# Replacements in a minibinder against bacterial single-stranded DNA-binding protein

The target is bacterial single-stranded DNA-binding protein.

Target sequence: MLNKIILIGRLTKDPEMRSTTSNISVTTFMLAVDRSFTNQQGEREADFIPIVTWRKLAETCARYLTKGRLVAVSGRLQVRSYEDNNGQRRYISEVVADEVQFLERNPSASQGESSPQYTPYQQNEKPASSDFIDPVEDDDELPF

Starting binder, the first baseline: SEFSPEEELEILRIRREGFRDEYEEIGRTLARRLAEEGSPTLEEQLERFMRAEREFMEGMAELIRQAEEELS

Here is the predicted structure of the unmutated complex.
Amino acid sequence: MLNKIILIGRLTKDPEMRSTTSNISVTTFMLAVDRSFTNQQGEREADFIPIVTWRKLAETCARYLTKGRLVAVSGRLQVRSYEDNNGQRRYISEVVADEVQFLERNPSASQGESSPQYTPYQQNEKPASSDFIDPVEDDDELPF
Amino acid sequence: SEFSPEEELEILRIRREGFRDEYEEIGRTLARRLAEEGSPTLEEQLERFMRAEREFMEGMAELIRQAEEELS
């Protein structure tokens, strides 16, 4: 049977790892995934997807991920159900991650010295500001 | 399942605490934006978000309750 989900998005906050008494590491985070379209006001809305990671992956995520980081998550969709107070069947969904790929350089480490010739294109088009846009090596994103 | 029933309960509690913190962060961000921008679109987004949060957190609470009953 096939159950595979693949998502690209950004973390909504720094993830925090917790452990069971038997030392099973668990890290949870939300992934903000932009929709592929805009609404009638020209705005792109996001879906917030709950992600669960275990053991070594949980430790890696808690150590290296921070708010706003862009990642690719692959794993399984887990759907659970319960009955509400009115006797209606309700469903909750979450992603149990198998892999998390870091798609950007760590912002605090993005000095760009290791990058070949790459001219940054900053999507923040602040008007009239004299902000200098340094070359950005967004292609130098993953240690994997 | 590769976890004991006691471990599964601990894991459920950890997941509930973690996702509660996550929903709180997003909710504060959306509410702040609504107060600053006041758009009907943000109002709808916040309402959908709060409904999703309630359903997820109620579901987690029920899964925990069921796991606790199985261990008692």
């Amino acid at each position: 049977m096939l159950n595979k989900i693949i998502l690209i998005g950004r973390l909504t906050k720094d993830p925090e790892m917790r452990s069971t008494t038997s030392n099973i590491s668990v890290t949870t985070f939300m992934l903000a995934v932009d929709r592929s379209f805009t609404n009638q006001q020209g705005e792109r809305e996001a879906d917030f997807i709950p992600i669960v990671t275990w053991r070594k992956l949980a430790e890696t995520c808690a150590r290296y991920l921070t708010k706003g980081r862009l990642v690719a998550v692959s794993g399984r969709l887990q759907v659970r159900s319960y009955e509400d107070n009115n006797g209606q069947r309700r469903y909750i969904s979450e992603v149990v991650a198998d892999e998390v790929q870091f798609l950007e350089r760590n912002p605090s480490a993005s000095q760009g010295e290791s990058s070949p010739q790459y001219t940054p294109y900053q999507q923040n088009e602040k008007p009239a500001s004299s902000d200098f846009i340094d070359p950005v090596e967004d292609d130098d994103e993953l240690p994997f | 399942s590769e976890f004991s029933p006691e471990e599964e309960l601990e894991i459920l509690r950890i997941r509930r605490e973690g996702f509660r913190d996550e929903y709180e962060e997003i909710g504060r961000t959306l509410a702040r934006r609504l107060a600053e921008e006041g758009s009907p679109t943000l109002e709808e987004q916040l309402e959908r978000f709060m409904r999703a949060e309630r359903e997820f957190m109620e579901g987690m609470a029920e899964l925990i309750r069921q796991a606790e009953e199985e261990l008692s």

All structures and outcomes here are computed predictions, untested by experiment.

## Round 1

Binder Asp21 forms a salt bridge with target Arg18 and lies near the like-charged target Glu16. Would you expect arginine in place of Asp21 to loosen the binder's hold?

Result: No, the predicted hold is about the same, and the baseline stays. Arginine pairs with Glu16 and sits near Arg18, apparently trading one attraction and repulsion for another.

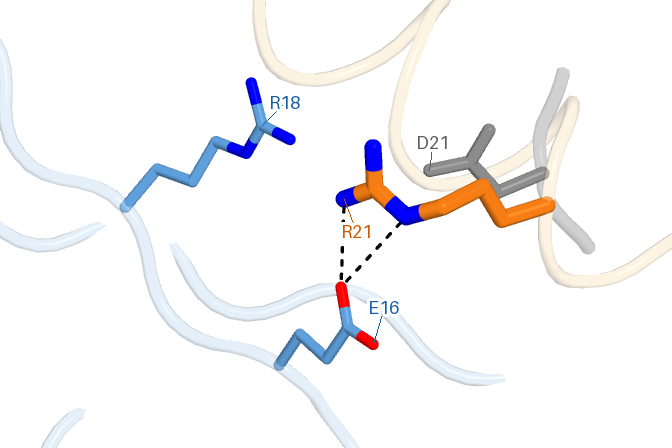
Arginine (orange) in place of Asp21 (gray), with target Glu16 and Arg18 (blue). Only one of the repeated predictions is pictured each time, with dashes for its possible hydrogen bonds; a bond that most other predictions lack is treated as absent in the text.

## Round 2

Glu10, in the binder's first helix, rests against target Thr20 and Thr21 and hydrogen-bonds to the latter. Would valine in place of Glu10 make the binder better?

Result: Probably not; it looks worse and is dropped. Valine keeps only the Thr20 contact and its side chain cannot hydrogen-bond, which likely explains the decline.

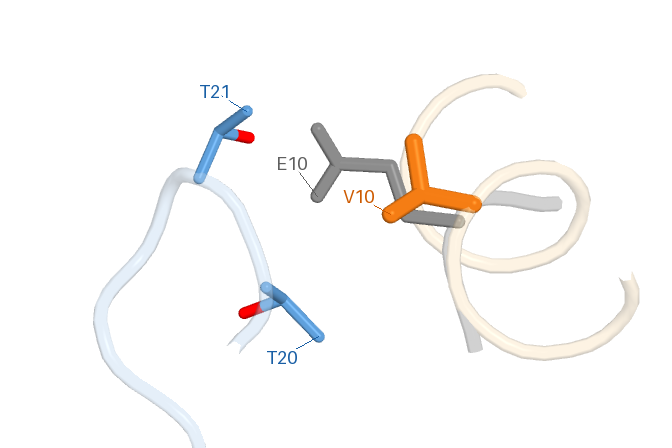
Valine in place of Glu10, with target Thr20 and Thr21.

## Round 3

Thr29, in the binder's first helix, has no lasting target contact. If we introduce arginine in place of Thr29, should we expect improvement?

Result: Yes, a large improvement is expected, and this becomes the baseline. Arginine forms a salt bridge with target Asp139, hydrogen-bonds to the backbones of Asp139 and Phe144, and touches Leu142. Its length and charge seem to secure the target's acidic tail, outweighing nearby target Lys67 and a lost salt bridge between binder Glu22 and target Lys13.

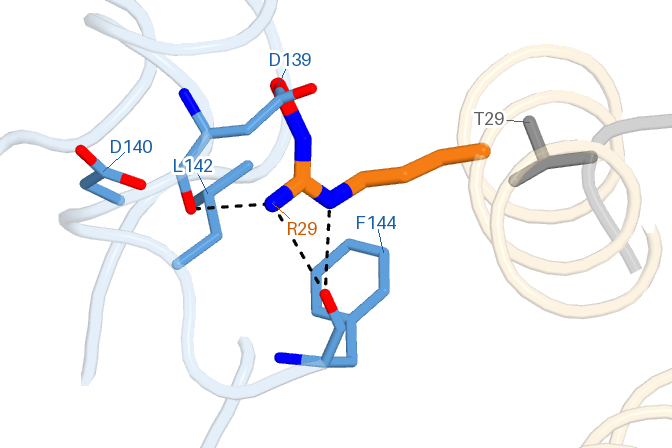
Arginine in place of Thr29, with target Asp139, Asp140, Leu142 and Phe144.

## Round 4

Leu63, in the binder's second helix, touches target Arg80 and Ile92. Is the variant with isoleucine in place of Leu63 a stronger binder than the baseline?

Result: No, it is predicted to be equivalent and is not kept. Isoleucine retains both contacts and adds target Tyr82, so either hydrophobic shape seems to serve.

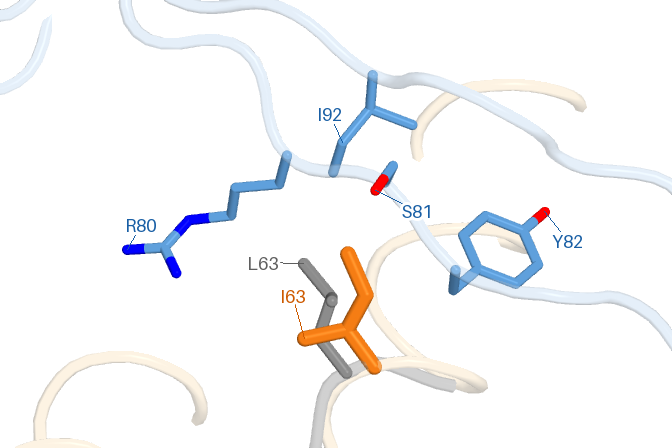
Isoleucine in place of Leu63, with target Arg80, Tyr82 and Ile92.

## Round 5

Binder Ile14 lies against target Arg18, Ser19, Thr20 and Val26, while binder Arg32 grazes target Asp139. Tryptophan in place of Ile14, with tyrosine in place of Arg32, would impair recognition. True?

Result: True, predicted recognition is greatly impaired, and neither is kept. Tryptophan shifts toward target Glu16 and Met17, tyrosine finds no steady partner, and binder Glu10 loses contact with target Thr20. The bulky indole may disturb this patch, though the two effects cannot be separated.

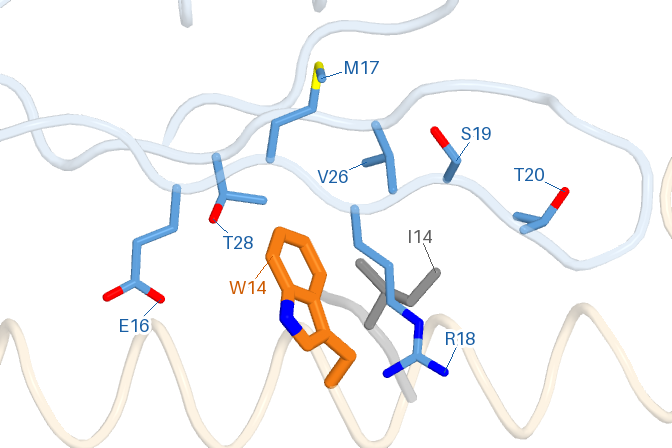
Tryptophan in place of Ile14, with target Glu16 through Thr20, Val26 and Thr28.

## Round 6

Binder Glu10 hydrogen-bonds to target Thr21, and binder Ile14 covers target Arg18 through Thr20 and Val26. If the baseline acquires histidine in place of Glu10 and glutamine in place of Ile14, which way does binding move?

Result: Sharply downward, the prediction says, so both are dropped. Histidine bonds to the Ser19 backbone of the target instead of Thr21, and glutamine engages only Arg18. The new polar contacts probably fail to repay the lost bonds and packing.

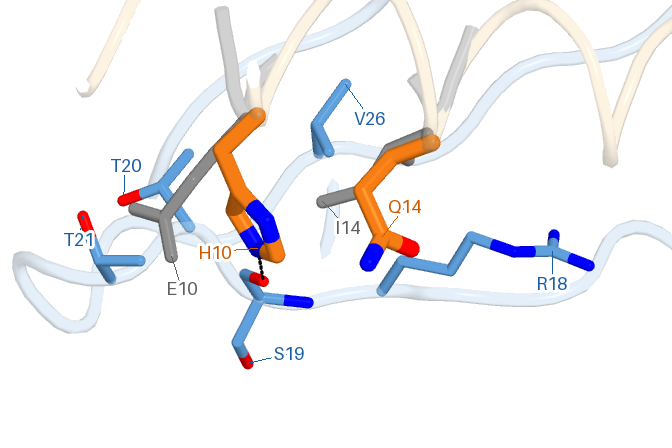
Histidine in place of Glu10 and glutamine in place of Ile14, with target Arg18 through Thr21 and Val26.

## Round 7

Glu43, in the binder's second helix, has no regular partner on the target. Would you expect arginine in place of Glu43 to loosen the hold?

Result: Yes, the modelled hold loosens, and glutamate stays. Arginine finds no partner either. Binder Arg29 loses its hydrogen bond to the target Asp139 backbone, but the contacts do not explain why.

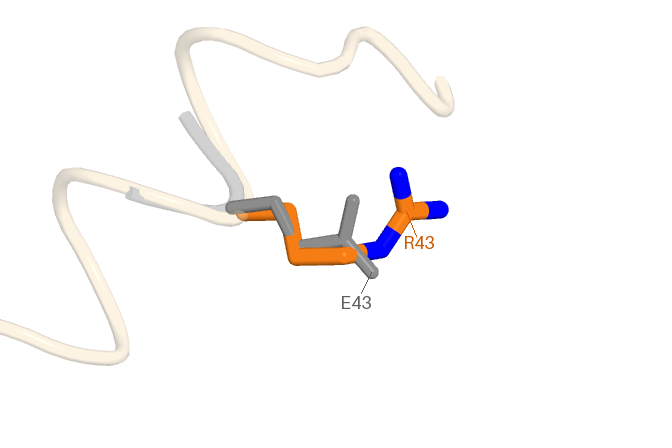
Arginine in place of binder Glu43, with no target residue close enough to draw.

## Round 8

Binder Asp21 pairs with target Arg18, near target Glu16. Would histidine in place of Asp21 make the binder better?

Result: Probably not; it looks worse and is set aside. Histidine hydrogen-bonds to Glu16, likely a poor exchange for a salt bridge, and some contacts with the target's tail also slip.

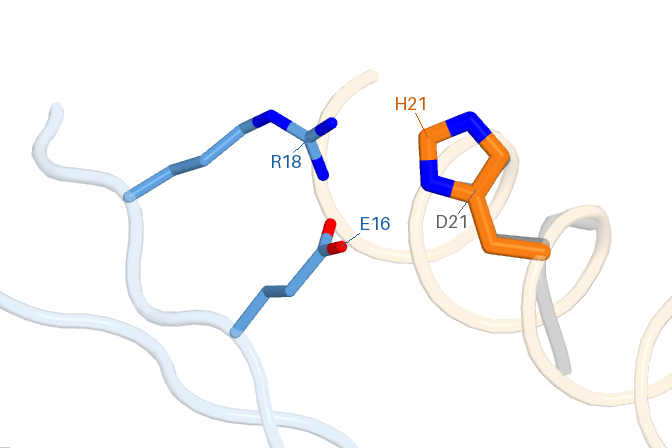
Histidine in place of Asp21, with target Glu16 and Arg18.

## Round 9

Binder Arg29 engages target Asp139, Leu142 and Phe144. If we introduce lysine in place of Arg29, should we expect improvement?

Result: No, expect a decline; arginine stays. Lysine bonds to the backbones of target Thr12 and Asp139 but loses the salt bridge and the Phe144 contacts. Positive charge alone seems insufficient without arginine's broad, flat end, which can donate several hydrogen bonds.

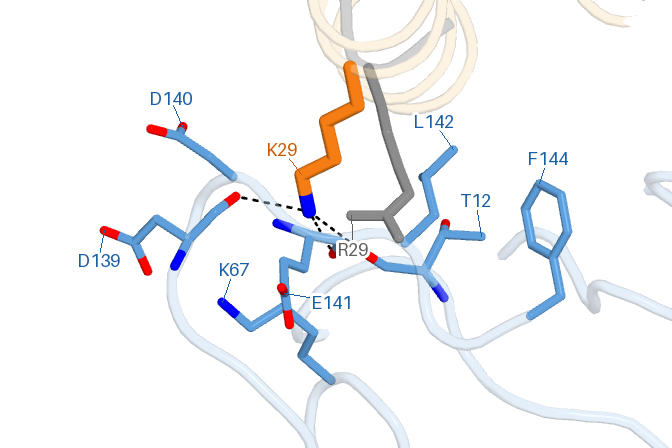
Lysine in place of Arg29, with target Thr12, Lys67, Asp139, Leu142 and Phe144.

## Round 10

Binder Asp21 still bridges to target Arg18, beside target Glu16. Is the variant with tyrosine in place of Asp21 a stronger binder than the baseline?

Result: No, it is predicted to be much weaker and is discarded. Tyrosine only brushes target Lys13 and Arg18. This position appears to need a salt bridge, which aspartate and arginine supply and neither ring does.

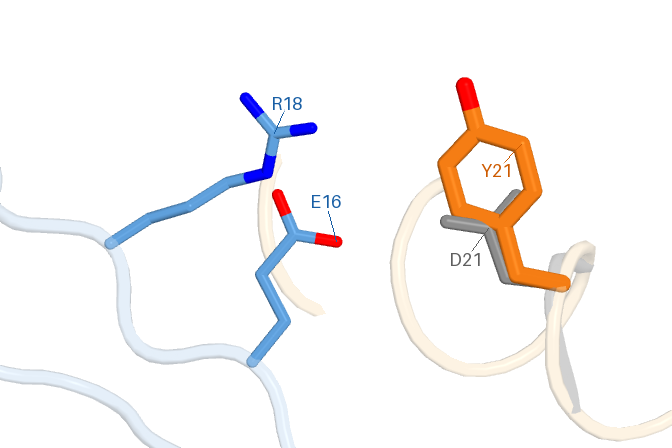
Tyrosine in place of Asp21, with target Glu16 and Arg18.

## Round 11

Glu2, in the binder's opening loop, forms a salt bridge with target Arg55, and binder Arg32 skims target Asp139. Asparagine in place of Glu2, with lysine in place of Arg32, would impair recognition. True?

Result: True, modelled recognition suffers badly, and the baseline stands. Asparagine loses the bridge, lysine only grazes target Asp140, and binder Arg29 no longer packs against Asp139. Either replacement, or both, could be responsible.

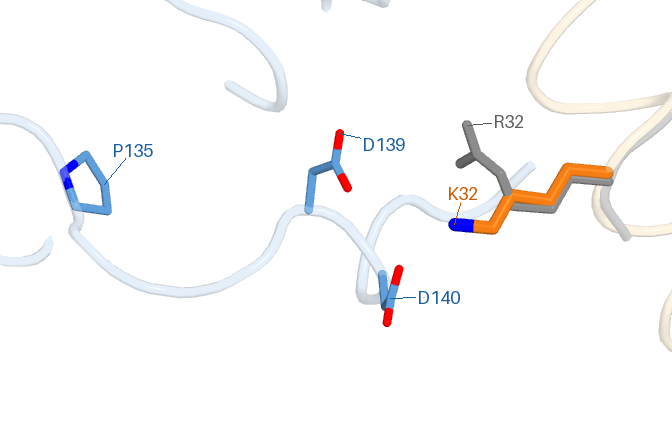
Lysine in place of Arg32, with target Pro135, Asp139 and Asp140.

## Round 12

In the second helix, binder Phe56 touches target Pro50 and Ile92, and binder Glu62 touches target Tyr82. If the baseline acquires histidine in place of Phe56 and methionine in place of Glu62, which way does binding move?

Result: Upward, by prediction, and both join the baseline. Histidine keeps the ring's contacts and hydrogen-bonds to target Glu94, methionine rests on Tyr82, and binder Arg15 gains a bond to target Gln78. The added bonds or a greasier partner for Tyr82 may help; neither replacement is tested alone.

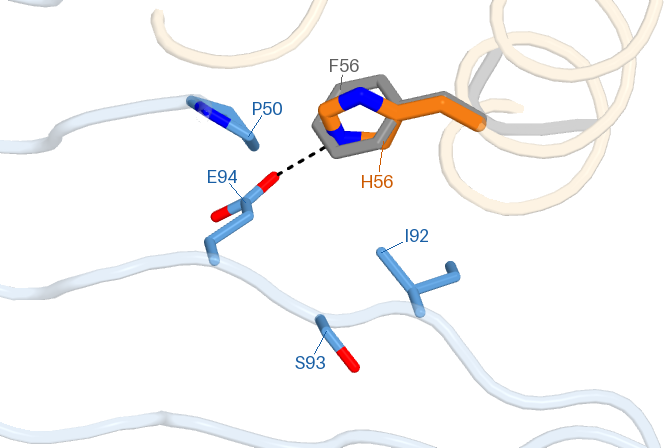
Histidine in place of Phe56, with target Pro50, Ile92 and Glu94.

## Round 13

Binder Arg15 touches target Thr28, Val52 and Trp54, bonds to Gln78, and bridges to Glu94 near the target's Arg80. Would you expect methionine in place of Arg15 to loosen the hold?

Result: No, the computed hold is essentially unchanged, and arginine stays. Methionine lies against Thr28, Val52 and Glu94. Retained packing and relief from Arg80's repulsion may offset the lost polar bonds.

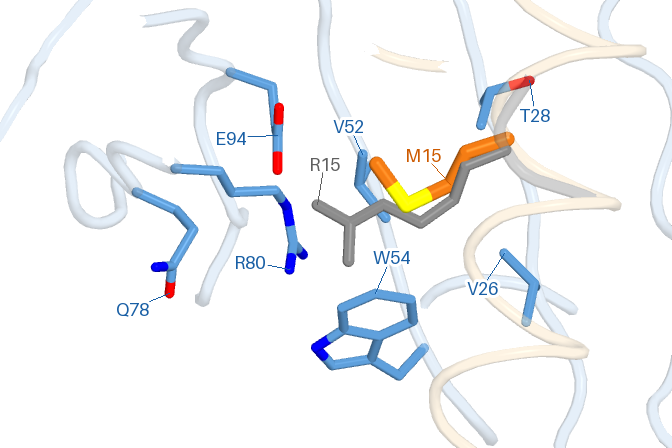
Methionine in place of Arg15, with target Thr28, Val52, Trp54, Gln78, Arg80 and Glu94.

## Round 14

Binder Asp21 pairs with target Arg18, while binder Glu44 has no stable target contact. Would arginine in place of both Asp21 and Glu44 make the binder better?

Result: Probably not; it looks unchanged, and neither is kept. The arginines bridge to target Glu16 and Glu45 respectively, but binder positions 17 and 21 lose their bridges to Arg18. Gains and losses plausibly cancel.

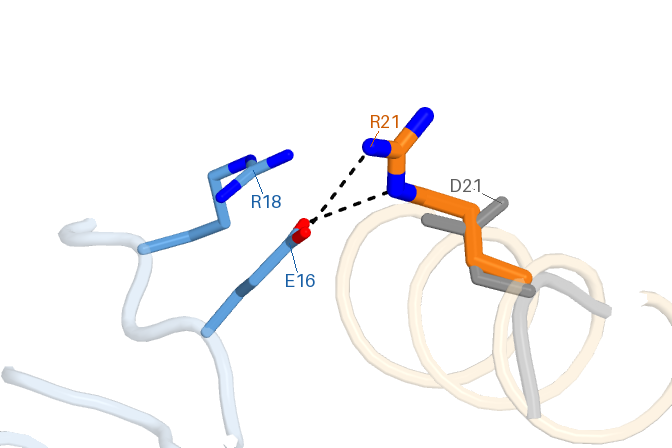
Arginine in place of Asp21, with target Glu16 and Arg18.

## Round 15

Phe19, in the binder's first helix, lies across target strand residues Thr28, Pro50, Ile51, Val52 and Glu94. If we introduce isoleucine in place of Phe19, should we expect improvement?

Result: No, a decline is expected, so phenylalanine stays. Isoleucine only just reaches Thr28. It seems too small to cover this largely hydrophobic surface, and new salt bridges elsewhere do not compensate.

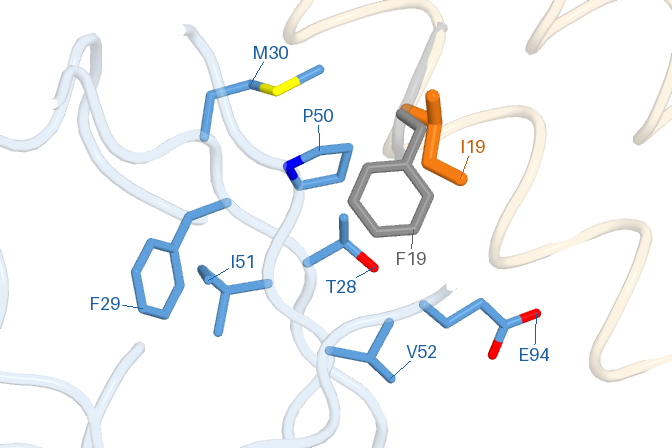
Isoleucine in place of Phe19, with target Thr28, Pro50, Ile51, Val52 and Glu94.

## Round 16

In the current baseline, binder Asp21 still pairs with target Arg18 near target Glu16. Does arginine in place of Asp21, alone, now give a stronger binder?

Result: No, it is predicted to be equivalent and is not adopted. Arginine bridges to Glu16 but lies near the target's positive Lys13 and Arg18, apparently another even trade.

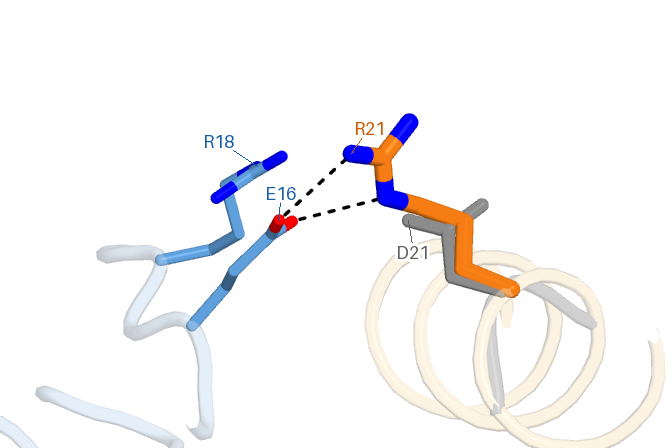
Arginine in place of Asp21, with target Glu16 and Arg18.

## Round 17

Phe49, in the binder's second helix, leans on target Phe48. Histidine in place of Phe49 would impair recognition. True?

Result: Not true; predicted recognition stays steady, as does the baseline. Histidine makes only glancing contact with Phe48, suggesting that this ring pairing contributes little.

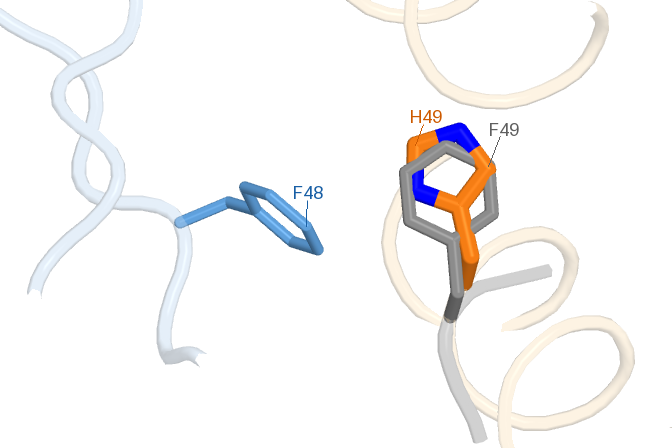
Histidine in place of Phe49, with target Phe48.

## Round 18

Binder Glu25 touches target Lys13 and forms a salt bridge with target Lys67. If the baseline acquires aspartate in place of Glu25, which way does binding move?

Result: Probably nowhere; the prediction stays flat, and glutamate remains. The shorter side chain keeps Lys13 but loses the Lys67 bridge, which therefore seems dispensable.

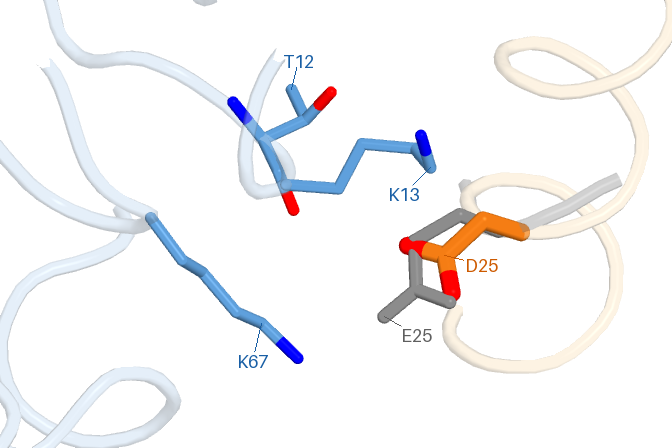
Aspartate in place of Glu25, with target Thr12, Lys13 and Lys67.

## What does this target want from a binder?

The best design, predicted to be far better than the start, carries arginine in place of Thr29, histidine in place of Phe56 and methionine in place of Glu62.

Final sequence: SEFSPEEELEILRIRREGFRDEYEEIGRRLARRLAEEGSPTLEEQLERFMRAEREHMEGMAMLIRQAEEELS

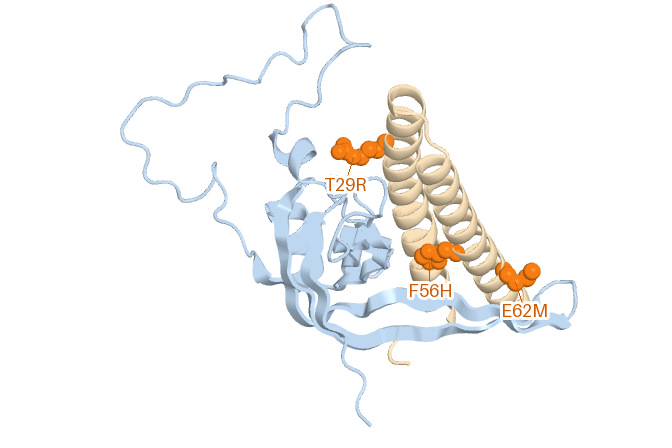
The whole final complex, with the target pale blue, the binder pale orange and the changed side chains as orange spheres.

The predictions favor an interface carried largely by the binder's first helix: arginine at 29 for the target's acidic tail, a broad aromatic ring at 19 for the strand surface, and glutamate at 10 to hydrogen-bond with target Thr21. Binder position 21 does best with a salt bridge, from either aspartate or arginine. On the second helix, His56 and Met62 are favored as a pair. Binder Glu2, Ile14 and Arg32 seem worth keeping, though that evidence comes only from paired replacements. Positions 15, 25, 49 and 63 tolerate the alternatives tried.

The predictions argue against lysine at 29, isoleucine at 19, valine at 10, histidine or tyrosine at 21 and, for unclear reasons, arginine at 43. They favor adding polar bonds while preserving existing packing, and show no gain from merely swapping one salt bridge for another.